Engineer: A tryptophan on a loop near the target's C-terminus marks this site, alongside helices that display a run of hydrophobic side chains. The target is a bacteriocin immunity protein from Ligilactobacillus murinus, with this sequence: MLTVKKDDVLLLLKSFKYSLEADGFSNSDLNFIDIASEKIKNNYTIRTEVNVVYQNFFTLNLIEKKSLSKETKELLYQLKKISNSGSIWTKINDLMTTNTWLGR

The starting design is a 65-residue minibinder: SIFREIAERLLDFIETDDPEEVAARVIMIIYFESDPEDEEDWERLYRDYDEALEIVKEILAERNQ

The predicted pose of the binder on its target:
Amino acid sequence: MLTVKKDDVLLLLKSFKYSLEADGFSNSDLNFIDIASEKIKNNYTIRTEVNVVYQNFFTLNLIEKKSLSKETKELLYQLKKISNSGSIWTKINDLMTTNTWLGR
Amino acid sequence: SIFREIAERLLDFIETDDPEEVAARVIMIIYFESDPEDEEDWERLYRDYDEALEIVKEILAERNQ
């Protein structure tokens, strides 16, 4: 439903990764962002891949419990808007079926 | 509890039994409409996550007996 351009999303994801690194997240824990970016470059569905990033980050910070900068919170809000373009049933199904884990 | 009910069903359906991953998904299910915005929101999630994690570990221990 929400229409976003591929290049804008790829820039958003890159900015999110850099902002997370500035907040103290290890680069080795952020590969899920690069994976989603590559999938979007290969024409995978933008909403789905952004949702994967959002869920992986949610999981990561439940574990790490870091205080997030204002920049990170703004970028996270933008990712949330893209991922939330579906119905409540779509969001529930995403939580039950998405392979979003960090490989830990 | 609701944490336990969700965790039991997740462990039946998903491919991982890593307690941290299962507990995180329990929290995301419970809070699917209530995305955290400020630090107090995140602090609440951290506490609920820690509780969910302990419950998941209990379930896994019970299933291994």

Analyst: Every structure and outcome here is a model's prediction, and none has been checked by experiment.

Engineer: The first step swaps binder Glu39 to His, in helix 3. The glutamate only grazes target Ser67, Leu68 and Lys73. What happens?

Analyst: The swap is computed to be about neutral, so the starting design remains the running best. His39 brushes only target Lys73. Elsewhere, the backbone of binder Ser34 gains a hydrogen bond to target Lys80, and binder Asp35 meets target Tyr77, without a net benefit.

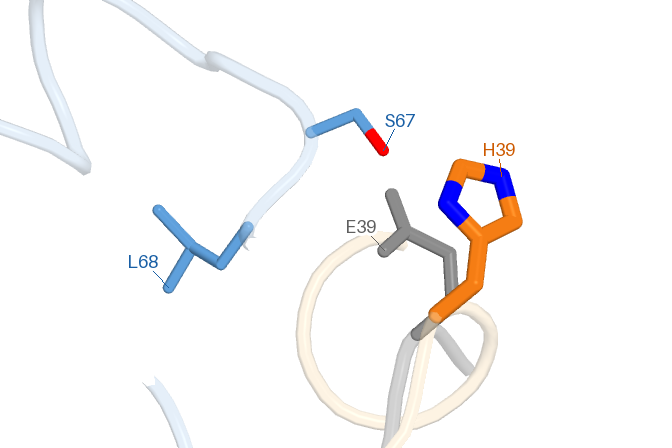
Binder Glu39 to His near target Ser67 and Leu68, with the old side chain gray, the new one orange and target residues blue. In every panel, a dashed line is a polar contact in that particular model; the text goes by what most predictions agree on, which may be fewer bonds.

Engineer: Binder Leu45, also in helix 3, rests against target Phe58. What about Leu45 to Phe?

Analyst: That is expected to hurt, and leucine stays. The new ring still contacts target Phe58, while binder Glu20 gains a salt bridge to target Arg104 and binder Arg25 reaches target Leu95. These contacts don't explain the loss, though a rigid ring may fit less comfortably than leucine.

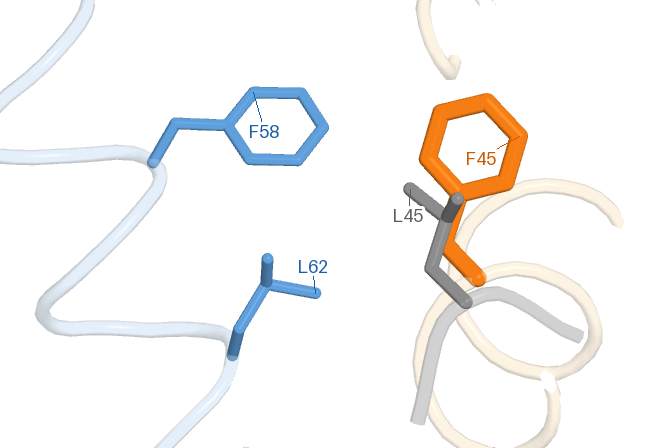
Binder Leu45 to Phe, with target Phe58 and Leu62.

Engineer: In helix 2, binder Arg25 hydrogen-bonds to the backbone of target Thr98 and lies against the target's loop tryptophan, Trp101. How does Arg25 to Trp fare?

Analyst: It is computed to be strongly unfavorable and is dropped. No reliable bound arrangement emerges, so there are no new contacts to describe. A bulky, neutral indole probably cannot reach the loop backbone as a flexible, charged arginine does.

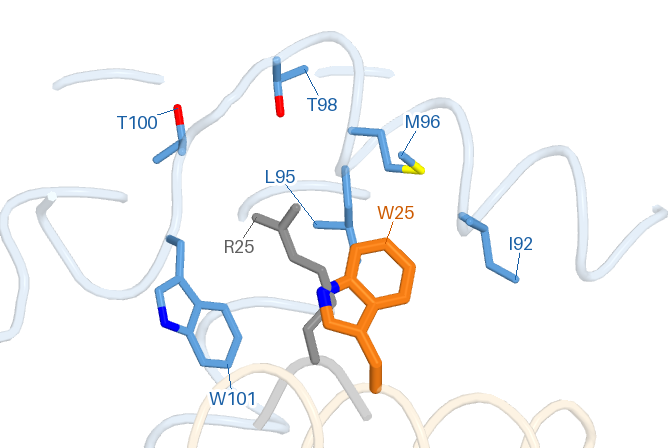
Binder Arg25 to Trp, with target Leu95, Thr98 and Trp101.

Engineer: Over in helix 1, binder Leu10 touches target Met96. What does Leu10 to Met do?

Analyst: Little change is expected, so the running best keeps leucine. Methionine contacts the same target residue, which suggests that either hydrophobic chain can cover it.

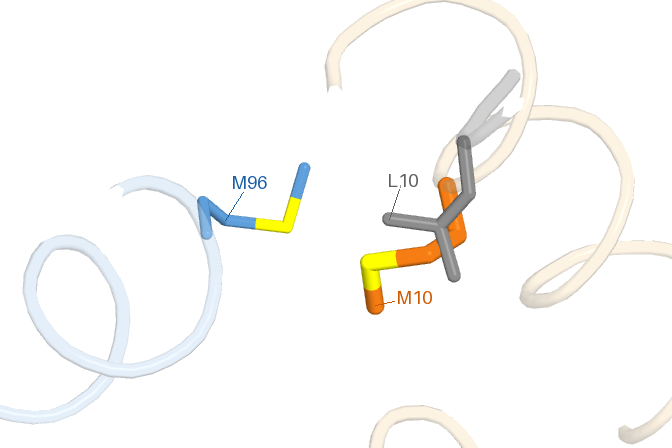
Binder Leu10 to Met beside target Met96.

Engineer: And binder Arg25 to Ile, replacing the side chain that bonds to target Thr98 and leans on Trp101?

Analyst: The swap is computed to be unfavorable and is not kept. Ile25 sits against target Ile92 and Trp101, but its side chain cannot hydrogen-bond. Binder Ile29 shifts from target Leu95 to Ile92, binder Leu10 leaves target Met96, and binder Glu33 loses its salt bridge to target Lys91. Hydrophobic contact seems a poor substitute for the polar link to the loop.

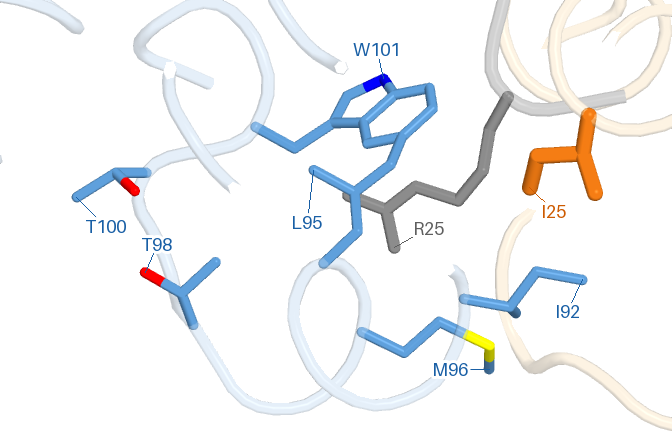
Binder Arg25 to Ile, with target Ile92, Thr98 and Trp101.

Engineer: Binder Trp42, in helix 3, nestles among target Phe57, Phe58, Asn61 and Leu68. What follows from Trp42 to Ser?

Analyst: It is expected to hurt badly, so tryptophan stays. The binder can no longer be placed on the target with confidence. Small, polar serine presumably leaves bare a largely hydrophobic patch that the broad indole covers.

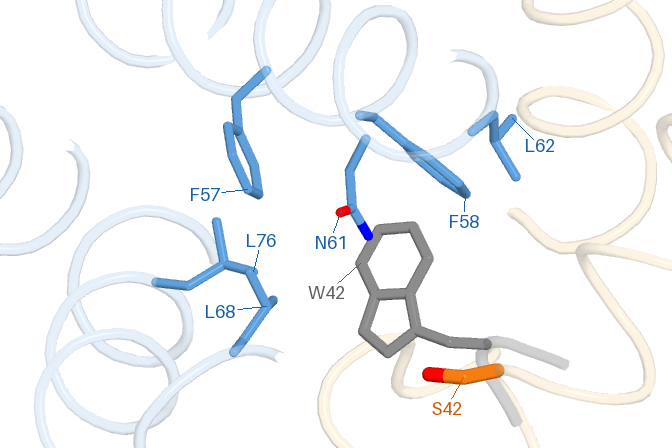
Binder Trp42 to Ser, with target Phe57, Phe58, Asn61 and Leu68.

Engineer: Binder Arg25 to Gln puts an amide where arginine meets target Thr98 and Trp101. How does that compare?

Analyst: This step is computed to be very unfavorable and is discarded. The modelled complex is too uncertain to read. Glutamine can donate hydrogen bonds but is shorter and uncharged, so polarity alone appears insufficient.

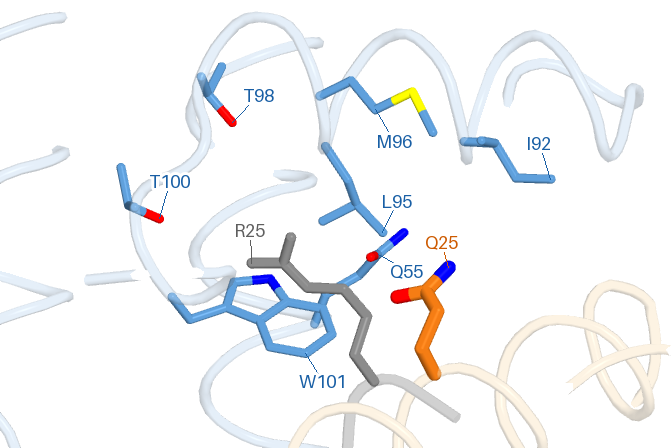
Binder Arg25 to Gln, with target Gln55, Thr98 and Trp101.

Engineer: What about binder Arg25 to Ser, a small hydroxyl side chain at that same contact with target Thr98 and Trp101?

Analyst: Serine is expected to hurt a great deal, and arginine remains. There is no dependable pose here either. The side chain is likely too short to span the gap to the target loop.

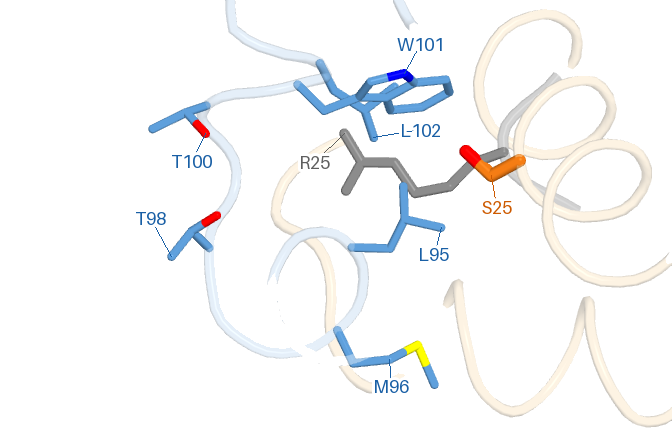
Binder Arg25 to Ser, with target Thr98, Thr100 and Trp101.

Engineer: Binder Arg25 to Tyr brings a ring and a hydroxyl to arginine's place by target Thr98 and Trp101. What is the prediction?

Analyst: It is computed to be unfavorable, though less severely than serine, and is set aside. The binder's placement is uncertain, so contacts cannot explain that difference. Tyrosine plausibly lacks the charge and flexibility that suit this spot.

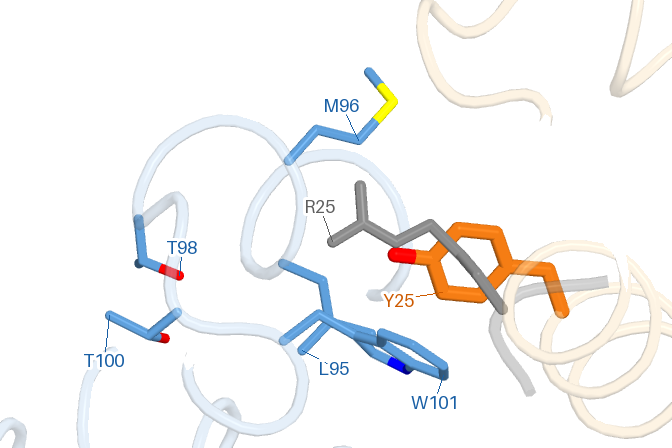
Binder Arg25 to Tyr, with target Met96, Thr98 and Trp101.

Engineer: Binder Glu37 lies in a loop and just skims target Lys73. Does Glu37 to Val matter?

Analyst: No real difference is expected, and the swap is not carried forward. Valine skims the same lysine, while binder Phe13 picks up a contact with target Thr97. Binder position 37 seems too peripheral for its charge to count for much.

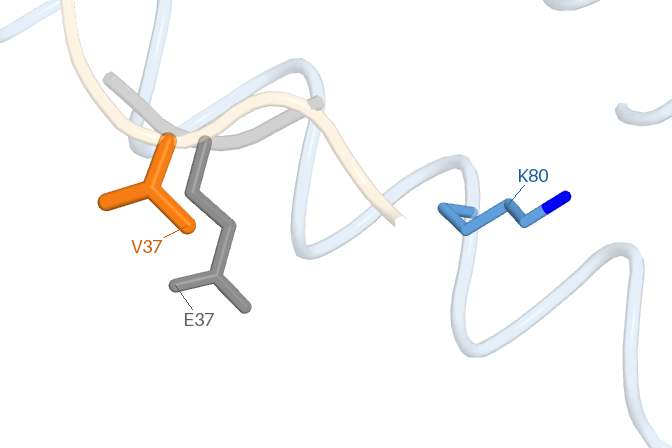
Binder Glu37 to Val, with target Lys80.

Engineer: Suppose the swap is binder Arg25 to Leu, again in place of the bond to target Thr98 and the contact with Trp101?

Analyst: That is expected to hurt, leaving the running best as it is. Leu25 makes only glancing contact with target Leu95 and Trp101. Binder Asp18 gains a salt bridge to target Arg104, and binder Ile29 trades target Leu95 for Ile88 and Ile92. As with isoleucine, binder Leu10 and Glu33 lose their partners, which suggests that the interface shifts without the backbone bond.

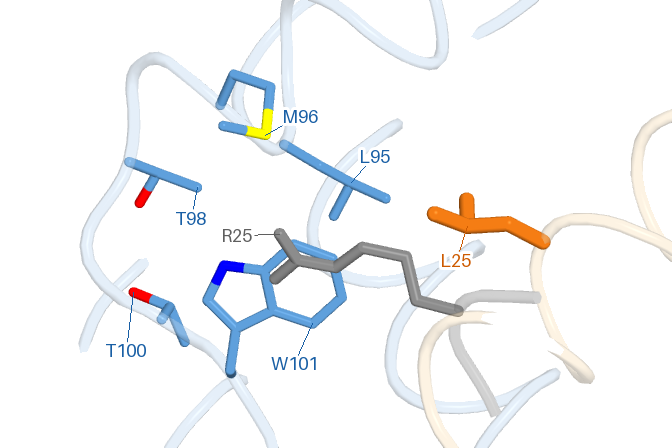
Binder Arg25 to Leu, with target Leu95, Thr98 and Trp101.

Engineer: Binder Ala24, in helix 2, sits against target Thr59. How does Ala24 to Val come out?

Analyst: It is computed to be roughly even, so alanine stays. Valine keeps target Thr59 and adds Leu62 and Trp101. Binder Glu20 also reaches target Trp101, and binder Met28 reaches target Thr100. There appears to be room, but extra contacts need not make a better design.

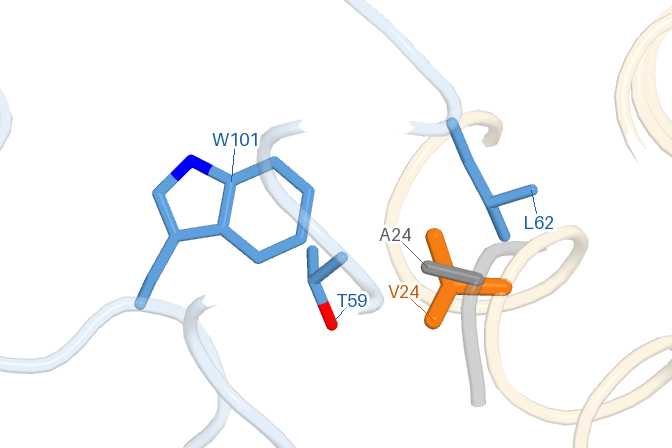
Binder Ala24 to Val, with target Thr59, Leu62 and Trp101.

Engineer: And binder Arg25 to Phe, a plain aromatic ring where arginine engages target Thr98 and Trp101?

Analyst: The swap is computed to be highly unfavorable and is rejected. It yields no trustworthy bound structure. Phenylalanine's ring offers the loop backbone no hydrogen bond, and having a tryptophan nearby apparently does not compensate.

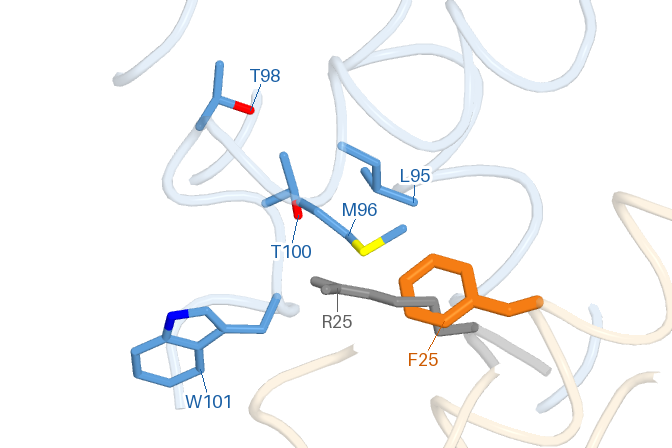
Binder Arg25 to Phe, with target Leu95, Thr98 and Trp101.

Engineer: In helix 3, binder Tyr46 hydrogen-bonds to target Asn61 and the Lys66 backbone, and lies along target Leu62 and Lys65. What does Tyr46 to Trp do?

Analyst: It is expected to help, and this design becomes the running best. Trp46 hydrogen-bonds to the backbone of target Asn61 and presses against Leu62, Lys65 and Lys66. The larger ring probably covers the leucine and the lysines' hydrocarbon stems more fully, while its NH still supplies a donor.

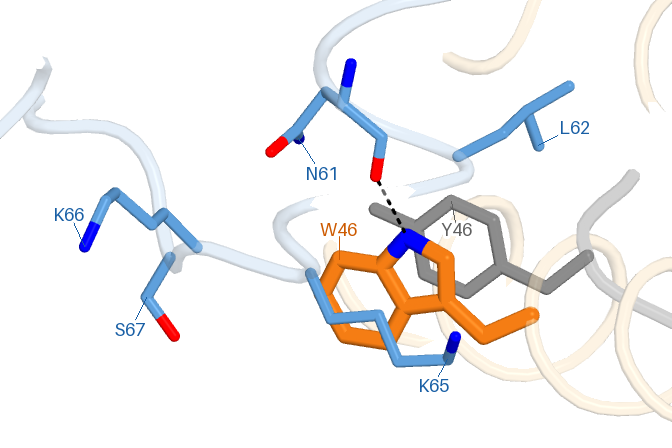
Binder Tyr46 to Trp, with target Asn61, Leu62, Lys65 and Lys66.

Engineer: On that design, binder Glu20 in helix 2 touches target Ile63. What about Glu20 to Asp?

Analyst: The computed effect is negligible, and glutamate is retained. Aspartate still touches target Ile63, so this contact seems to tolerate a shorter acid.

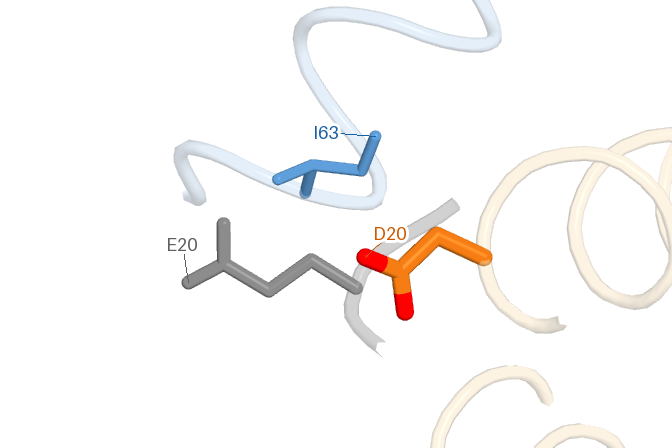
Binder Glu20 to Asp beside target Ile63.

Engineer: In the running best, binder Arg25 now bonds to the backbone of target Asn99 and rests on Thr100. How does Arg25 to Lys fare?

Analyst: Lysine is computed to be favorable and joins Trp46 in the running best. It hydrogen-bonds to the backbones of target Leu95 and Thr98. Like arginine, it is long, flexible and positive, a combination the other replacements lack, and its compact ammonium tip may fit better between the backbone carbonyls.

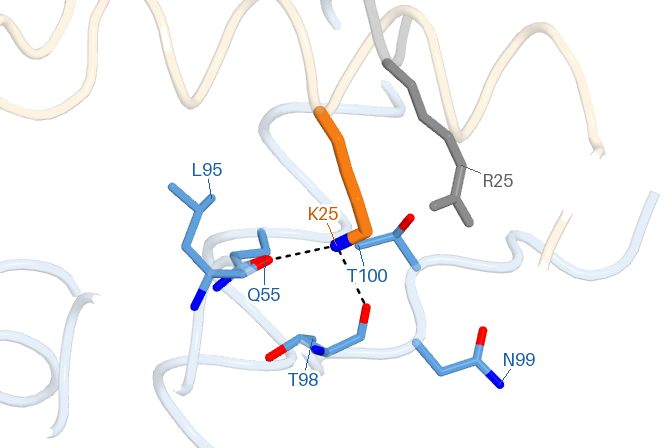
Binder Arg25 to Lys, with target Leu95, Thr98, Asn99 and Thr100.

Engineer: Binder Phe13, in helix 1, lies against target Met96 in this design. What comes of Phe13 to Ile?

Analyst: It is expected to leave things much the same, so phenylalanine stays. Isoleucine hardly reaches target Met96, suggesting that close contact from this position contributes little.

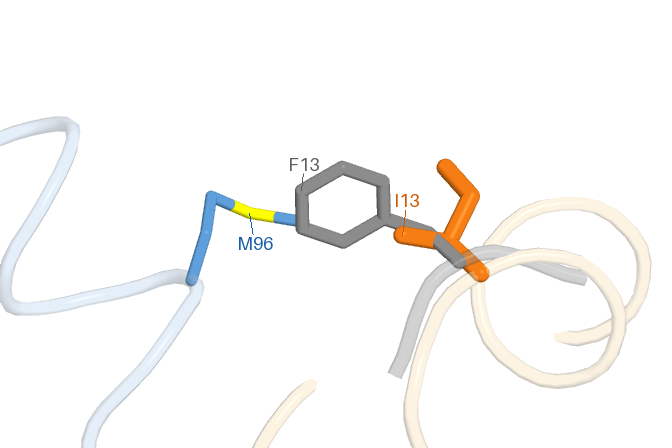
Binder Phe13 to Ile beside target Met96.

Engineer: Binder Phe32, in a loop, now contacts target Ile88, Lys91 and Leu95. And Phe32 to Ile?

Analyst: That swap is expected to help and is carried forward. Ile32 keeps target Lys91 and Leu95 and exchanges Ile88 for Ile92, while binder Ile29 loses its contact with target Leu95. A smaller, branched chain may nest more snugly against this target helix, although the contacts alone don't settle it.

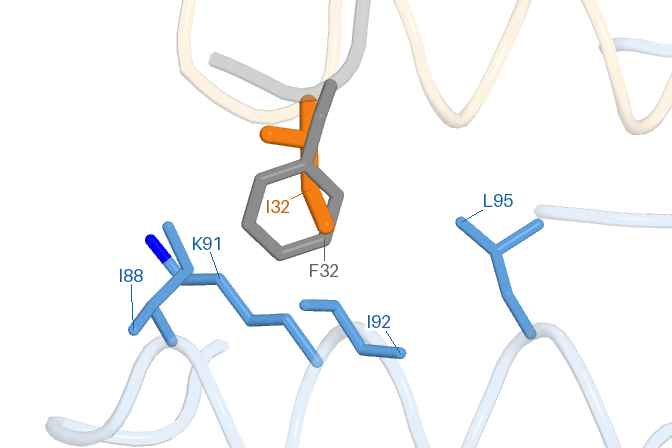
Binder Phe32 to Ile, with target Ile88, Lys91, Ile92 and Leu95.

Engineer: Which design is best overall?

Analyst: The one combining Tyr46 to Trp, Arg25 to Lys and Phe32 to Ile. It is computed to be far more favorable than the start, with a confidently predicted interface. Its sequence is: SIFREIAERLLDFIETDDPEEVAAKVIMIIYIESDPEDEEDWERLWRDYDEALEIVKEILAERNQ

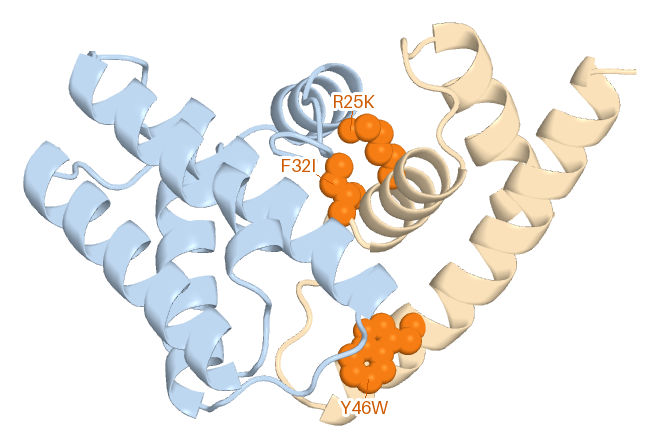
The final complex, with the target pale blue, the binder pale orange and side chains that differ from the start as orange spheres.

Engineer: So what does this target want from a binder?

Analyst: The predictions favor a long, flexible, positive side chain at binder position 25, preferably lysine, bonding to the backbone of target Leu95 and Thr98. They favor tryptophan at binder position 42, over target Phe57 and Leu68, and at binder position 46, along target Leu62, Lys65 and Lys66. Aliphatic chains do better than phenylalanine at binder positions 32 and 45, with isoleucine and leucine respectively.

Around these, the model places binder Met28 against target Phe58 and Leu95, and pairs binder Glu33, Asp35 and Asp50 with target Lys91, Lys80 and Lys65 respectively, though no step tests those binder residues. The swaps at binder positions 10, 13, 20, 24, 37 and 39 make little predicted difference. Above all, the predictions argue against shrinking binder Trp42 to a small polar residue or putting an uncharged side chain at binder position 25.